The starting design is a 124-residue nanobody directed at the signal recognition particle 19 kDa protein from Ignisphaera. All structures and binding effects described here are inferred by computation, and none has been observed experimentally.

Target sequence: MSKEVREREYVVWPQYFDCDLSRKYGRKVSRELCVSKPSIKEIELACLELGFECRVNDSKLYPRSWFVTRGCVYIRCNTSKSSLLKLLAKKLQEIRQKRGAK

Starting nanobody: DVQLVESGGGLVQPGGSLRLSCAYSGSISGNIRVDWYRQAPGKERELVAGIVILIDTGADSTNYADSVKGRFTISRDSAKNTVYLQMNSLKPEDTAVYYCNARARVGNWLRKYWGQGTQVTVSS

In silico complex, binder last:
Amino acid sequence: MSKEVREREYVVWPQYFDCDLSRKYGRKVSRELCVSKPSIKEIELACLELGFECRVNDSKLYPRSWFVTRGCVYIRCNTSKSSLLKLLAKKLQEIRQKRGAK
Amino acid sequence: DVQLVESGGGLVQPGGSLRLSCAYSGSISGNIRVDWYRQAPGKERELVAGIVILIDTGADSTNYADSVKGRFTISRDSAKNTVYLQMNSLKPEDTAVYYCNARARVGNWLRKYWGQGTQVTVSS
């Protein structure tokens, strides 16, 4: 297993970015960086635009707020999880702005 | 999986033009991003231009490296599953092997796929 750069696979849940959740229920980004009711489809699009490989599991349940949404995305990257979440959060907001302008 | 075939490389004089093609095939089940990278001898592979194609809307989002803005144009023909790189006003420093890279979903996996590359040589 030879890597030029250390890549990790992180489990990324939609709840991490959800403005409608408190941190207790899974939000991991500040309210300035969140979006309402993010989806795994949007996270996958963010991965596509950011250039990350990822895989989707649309049936897995987040323990603290499973009732909000389903699924998670496993994302490969060479940064820390906190840096990844900031990049994803900003990209999700960008995606929403493009949709909102319609 | 996904297969990529590049074409259109060659030898051209400074100031000339070339159009590269990247034909992609496979069981793609969603949005696709296709990038052109290039690698000159002794240098790292660098992103030149990219296009994200949204299957639901047909909308495209493009991006370019600063060194090629205004000279290169990325485009696509969805009927042919092909992405093009129109390269105008070519300079000797554009000499490189150009690689097509696709990021596409097959099943539950969004993965990277690489072509074999096509040589572009710009010399007087």

Residues are numbered sequentially along each chain, not by an antibody scheme. The nanobody sits across a target helix (Glu44 to Leu50), the following loop (Gly51 to Glu53) and a strand (Cys54 to Val56). Its CDR3 runs alongside the strand, making backbone hydrogen bonds from Asn108, Leu110 and Lys112, while Arg33 of CDR1 and Leu54 of CDR2 meet the helix. Each round modifies the parent sequence, meaning the best design up to that point.

## Round 1: R33E

Binder Arg33 packs against target Leu48 and hydrogen-bonds to the backbone of Glu49. With R33E, predicted binding is sharply reduced, and the variant cannot be placed reliably on the target. Glutamate cannot donate that hydrogen bond, and it probably brings an unwelcome negative charge to the carbonyl-rich end of an acidic helix.

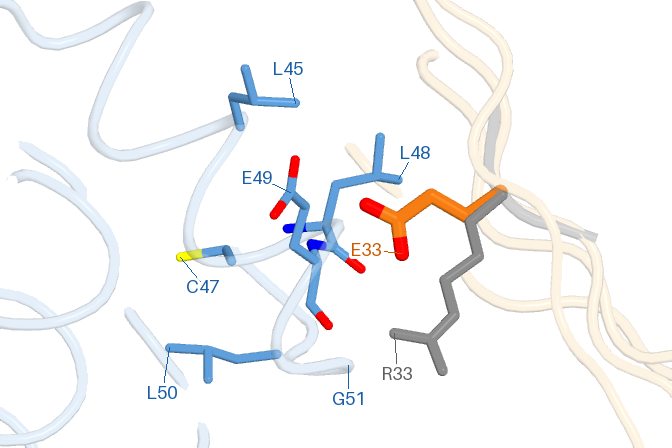
R33E overlaid on the parent's pose near target Leu48 and Glu49, with the old side chain in gray, the new one in orange and target residues in blue. Only one of the repeated predictions is pictured each time, with dashes for its possible hydrogen bonds; a bond that most other predictions lack is treated as absent in the text.

## Round 2: L110N

Binder Leu110 rests against target Cys47, Leu48 and Cys54, and pairs its backbone with Cys54. L110N is disfavored by the calculation, which yields no dependable binding geometry. A small polar amide is presumably a poor filler for this hydrophobic space between helix and strand.

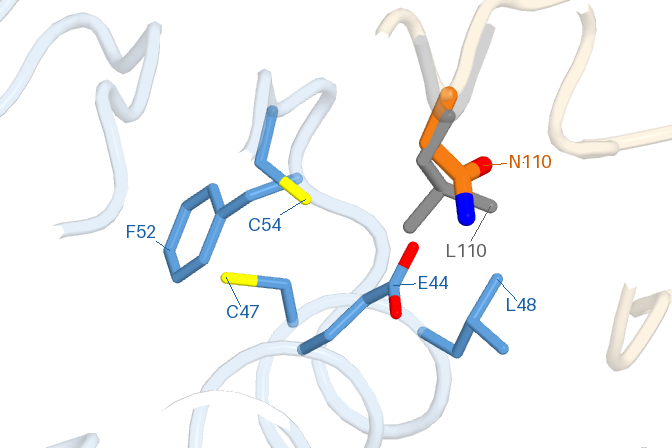
L110N beside target Cys47, Leu48 and Cys54.

## Round 3: N108E+W109F

In CDR3, Asn108 makes a backbone hydrogen bond with target Val56, and Trp109 lies against target Arg55. Together, N108E+W109F are predicted to improve binding, and the variant becomes the parent sequence. Glu108 keeps the backbone bond and now packs against Arg55, as does Phe109, while binder Arg105 gains contact with Val56. A long acidic side chain plausibly suits the neighboring arginine, but this round cannot apportion credit between the substitutions.

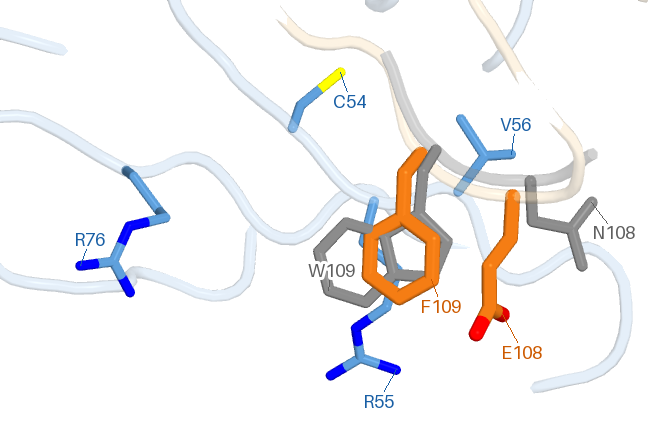
N108E+W109F beside target Arg55 and Val56.

## Round 4: R105H

Binder Arg105, in CDR3, forms a salt bridge with target Glu44 and packs against both Glu44 and Val56. The calculation strongly disfavors R105H and leaves the nanobody's placement uncertain. Histidine is shorter and mostly neutral, so it probably cannot sustain the salt bridge.

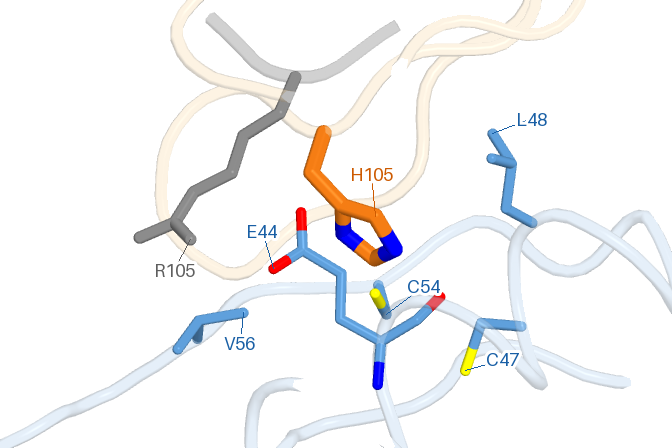
R105H overlaid on the parent's pose near target Glu44 and Val56.

## Round 5: L110M+K112H

Binder Leu110 sits among target Cys47, Leu48 and Cys54. Binder Lys112 hydrogen-bonds to the backbone of Gly51, and contacts Glu53 through packing and a hydrogen bond from its own backbone. L110M+K112H is predicted to impair binding severely, and no trustworthy complex emerges. Unbranched methionine may fit less well than leucine, but either substitution could be responsible.

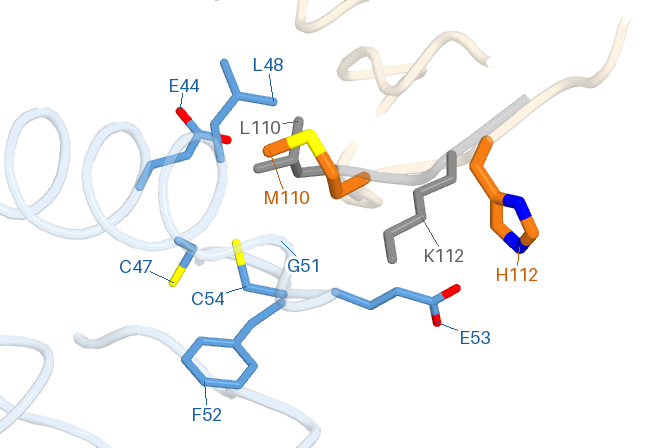
L110M+K112H with target Cys47, Leu48, Gly51, Glu53 and Cys54.

## Round 6: E108D

Binder Glu108 lies against target Arg55 and pairs its backbone with Val56. Shortening it through E108D reduces predicted binding. Asp108 retains the backbone bond but no longer packs against Arg55, and binder Arg105 and Arg111 lose contact with target Val56 and Glu53, respectively. Since the charge is the same, reach appears to matter here.

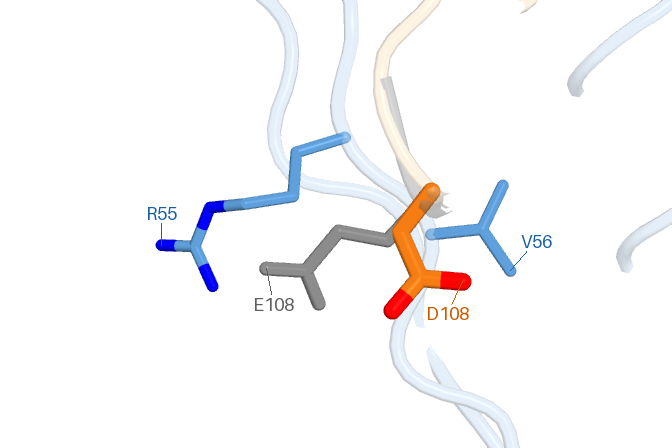
E108D beside target Arg55 and Val56.

## Round 7: V52I

Binder Val52, in CDR2, only grazes target Leu48. Predicted binding is improved by V52I, which joins the parent sequence. Ile52 packs against target Glu49, suggesting that the extra carbon closes a small gap to the helix while preserving valine's branched, nonpolar character.

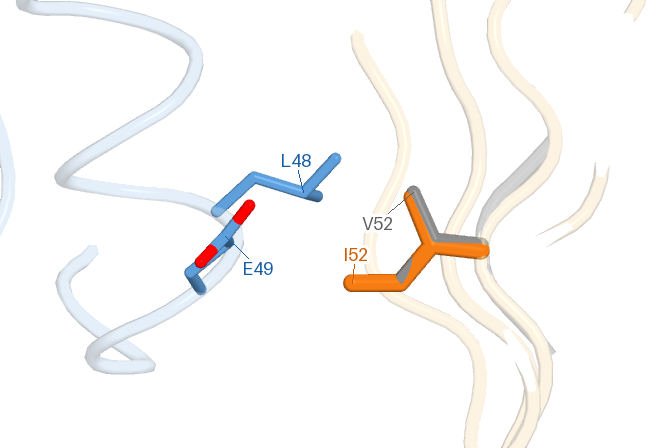
V52I beside target Leu48 and Glu49.

## Round 8: I52H+R105H

Binder Ile52 contacts target Glu49, while Arg105 touches Val56 and forms its salt bridge with Glu44. With I52H+R105H, predicted binding is greatly reduced and the binding geometry is unresolved. R105H alone was already strongly disfavored and could account for this result, so little can be concluded about His52.

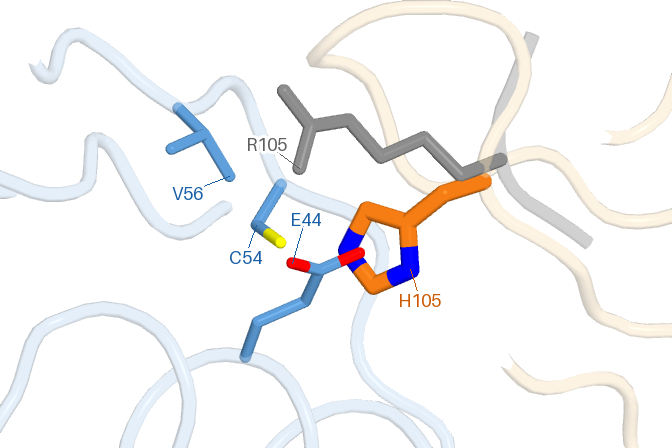
R105H, part of the double substitution, overlaid on the parent's pose near target Glu44 and Val56.

## Round 9: R103M

Binder Arg103, in CDR3, packs against target Gly51 and makes no salt bridge to the target. R103M is favored by the calculation and is carried forward in the parent sequence. Met103 keeps the Gly51 contact and adds Leu48 and Phe52. An uncharged, hydrophobic side chain probably suits this nonpolar patch, where the helix gives way to the loop, better than arginine does.

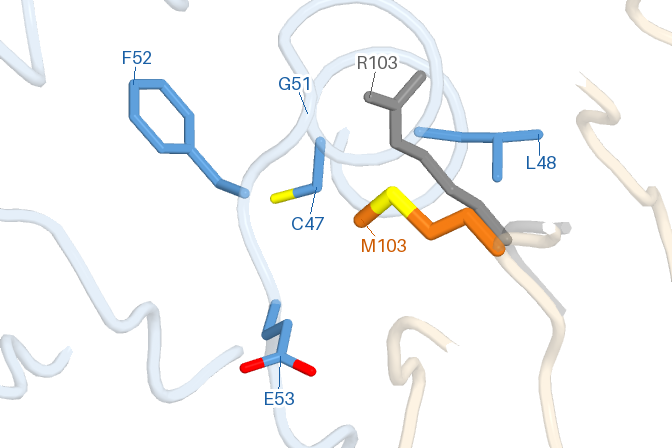
R103M with target Leu48, Gly51 and Phe52.

## Round 10: K112Y

Binder Lys112 packs against target Gly51 and Glu53 and hydrogen-bonds to both. K112Y leaves predicted binding essentially unchanged, so the parent sequence stands. Tyr112 reproduces these interactions, and binder Met103 additionally touches Glu53. A positive charge seems unnecessary here despite the nearby glutamate.

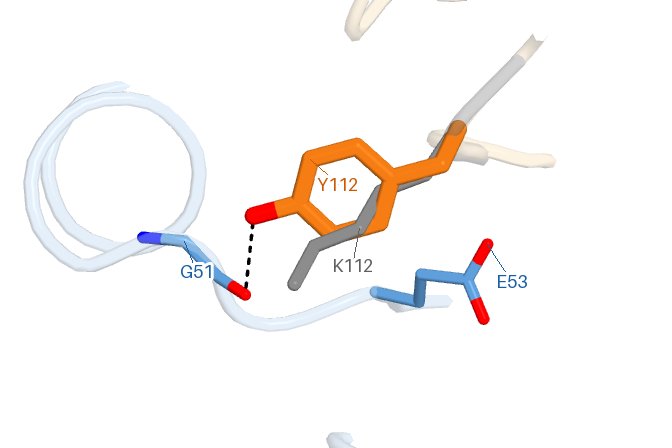
K112Y beside target Gly51 and Glu53.

## Round 11: L110F

The side chain of binder Leu110 is nestled against target Cys47, Leu48 and Cys54. L110F is predicted to impair binding substantially. Phe110 keeps Leu48 and Cys54, including the backbone bond, but trades Cys47 for Glu44. Binder Arg105 no longer packs against Glu44 or Val56, nor Glu108 against Arg55. The ring is probably too bulky and disturbs its neighbors, so hydrophobicity alone appears insufficient.

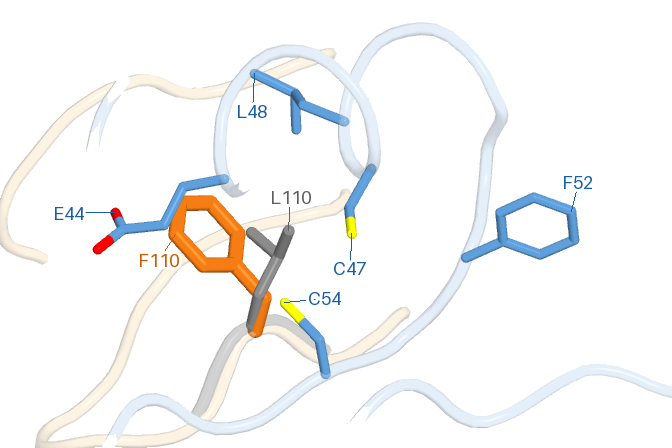
L110F with target Glu44, Cys47, Leu48 and Cys54.

## Round 12: L110H

L110H places a smaller, polar ring where binder Leu110 meets target Cys47, Leu48 and Cys54. Predicted binding is reduced. His110 keeps its contacts with Cys54 and both touches and hydrogen-bonds to Glu44, but gives up Cys47 and Leu48. Packing of binder Arg105 against Glu44 and of Glu108 against Arg55 is also lost. The new hydrogen bond apparently cannot make up for leucine's close nonpolar fit.

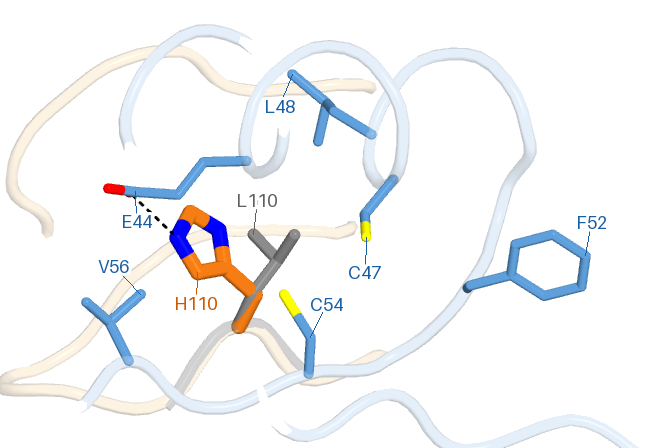
L110H with target Glu44, Cys47, Leu48 and Cys54.

## Round 13: K112N

Binder Lys112 reaches target Gly51 and Glu53 through packing and hydrogen bonds. The calculation is largely indifferent to K112N, and lysine is retained. Asn112 keeps only the hydrogen bond from its backbone to Glu53, while binder Met103 picks up contact with that residue. The lysine side chain therefore seems to contribute little.

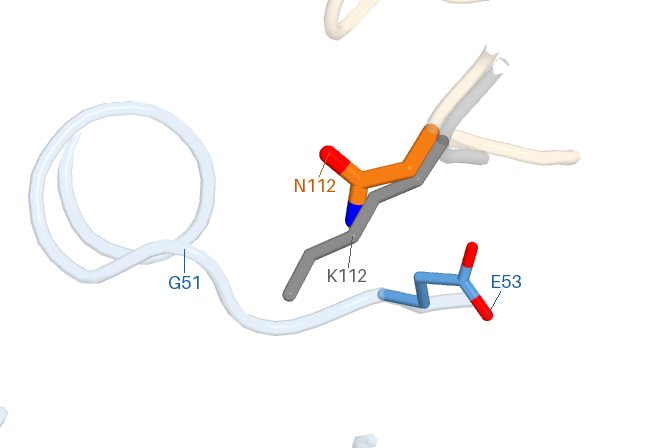
K112N beside target Gly51 and Glu53.

## Round 14: M103L

Binder Met103 covers target Leu48, Gly51 and Phe52. With M103L, predicted binding is about the same, and methionine stays in the parent sequence. Leu103 covers the same patch and also touches Glu53, while binder Leu54 loses contact with target Leu45, and Lys112 its packing against Gly51. Either medium-sized hydrophobic residue appears to serve.

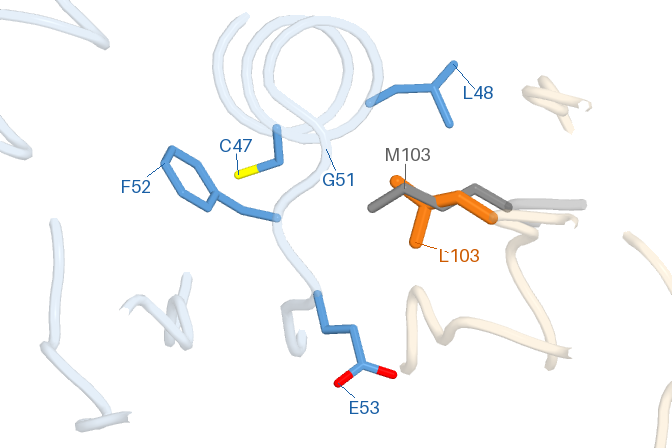
M103L with target Leu48, Gly51, Phe52 and Glu53.

## Round 15: K112R

K112R preserves the charge of binder Lys112, which lies against target Gly51 and Glu53. Predicted binding is effectively unchanged, and the substitution is not adopted. Arg112 keeps the hydrogen bonds and the packing against Glu53, though not against Gly51, and binder Met103 exchanges Leu48 for Glu53. Lysine, tyrosine, asparagine and arginine all retain the backbone bond to Glu53, which may explain their equivalence.

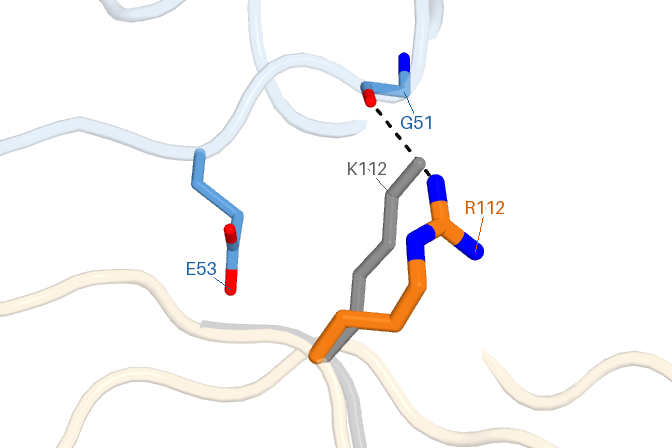
K112R beside target Gly51 and Glu53.

## Round 16: F109W

Binder Phe109 lies against target Arg55, and F109W restores the starting residue. The calculation shows no clear preference, so phenylalanine remains. Trp109 also packs against Arg55, consistent with either aromatic ring being a suitable partner for arginine. This points to N108E as the likely source of the gain in round 3, although the parent sequence has changed elsewhere since then.

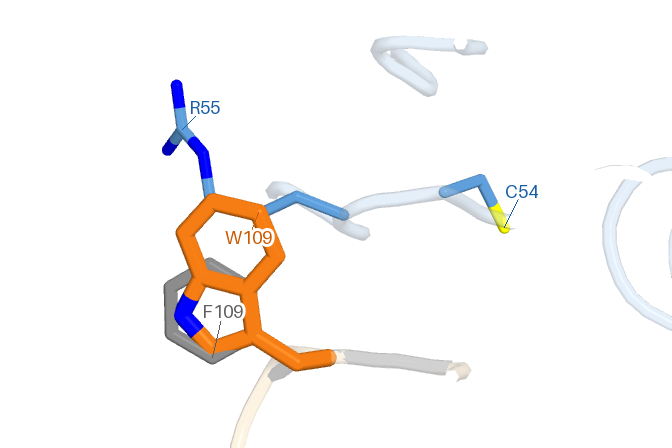
F109W beside target Cys54 and Arg55.

## Round 17: E108G

E108G removes the side chain of binder Glu108, the residue that packs against target Arg55 and pairs its backbone with Val56. The substitution is predicted to impair binding. Gly108 merely brushes Cys54, Arg55 and Val56, the backbone bond disappears, and binder Arg105 stops packing against Glu44 and Val56. Like aspartate, glycine lacks the reach to pack against Arg55, and its flexibility may also loosen CDR3.

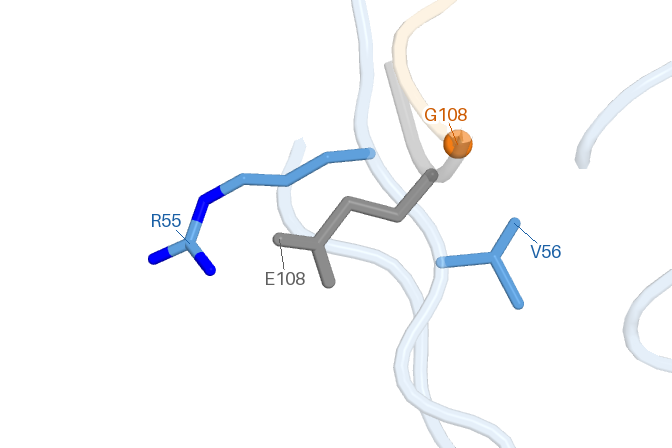
E108G beside target Arg55 and Val56.

## Round 18: L54F

Binder Leu54, in CDR2, touches target Leu45 on the helix. Predicted binding shows no appreciable change with L54F, and leucine is kept. Phe54 makes the same contact, suggesting that this site has room for a larger hydrophobic group but offers no reward for it.

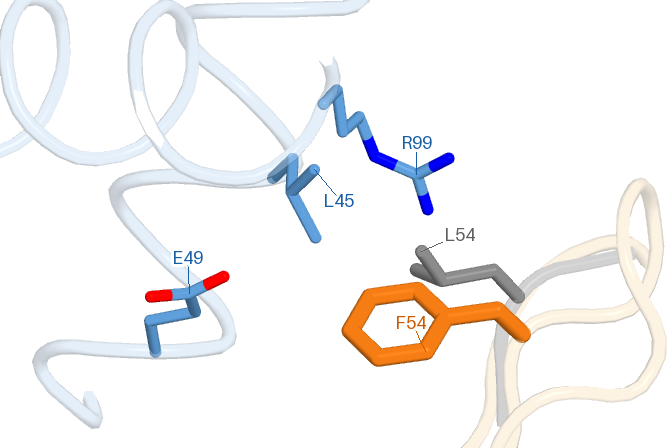
L54F with target Leu45, Glu49 and Arg99.

## Final design and target preferences

The best design overall is the parent sequence established in round 9, carrying V52I+R103M+N108E+W109F. Its predicted binding is greatly improved over the start, and its interface is modelled with confidence.

Final nanobody: DVQLVESGGGLVQPGGSLRLSCAYSGSISGNIRVDWYRQAPGKERELVAGIIILIDTGADSTNYADSVKGRFTISRDSAKNTVYLQMNSLKPEDTAVYYCNAMARVGEFLRKYWGQGTQVTVSS

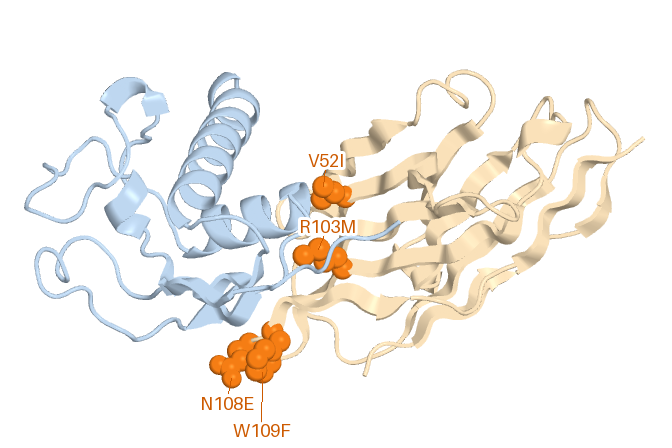
The final complex, with the target in pale blue, the binder in pale orange and side chains that differ from the start as orange spheres.

The predictions favor a CDR3 that pairs its backbone with target Glu53, Cys54 and Val56 and places leucine at binder position 110, against target Cys47, Leu48 and Cys54. Around this core they favor binder Arg105 for its salt bridge to target Glu44, and binder Arg33 for hydrogen bonds to the backbone of target Leu48 and Glu49. Target Arg55 is best met by glutamate at binder position 108, with phenylalanine or tryptophan at 109. Nonpolar packing is preferred at 103, where methionine or leucine covers target Leu48, Gly51 and Phe52, and at 52, where isoleucine reaches target Glu49.

Binder position 54 accepts leucine or phenylalanine, and 112 tolerates varied side chains. Binder Arg111 ends up near the like charge of target Arg76, but the effect of replacing it is untested. The calculations argue against charge reversal at binder position 33, histidine in place of Arg105, a return to arginine at 103, shorter side chains at 108, and polar or aromatic residues at 110.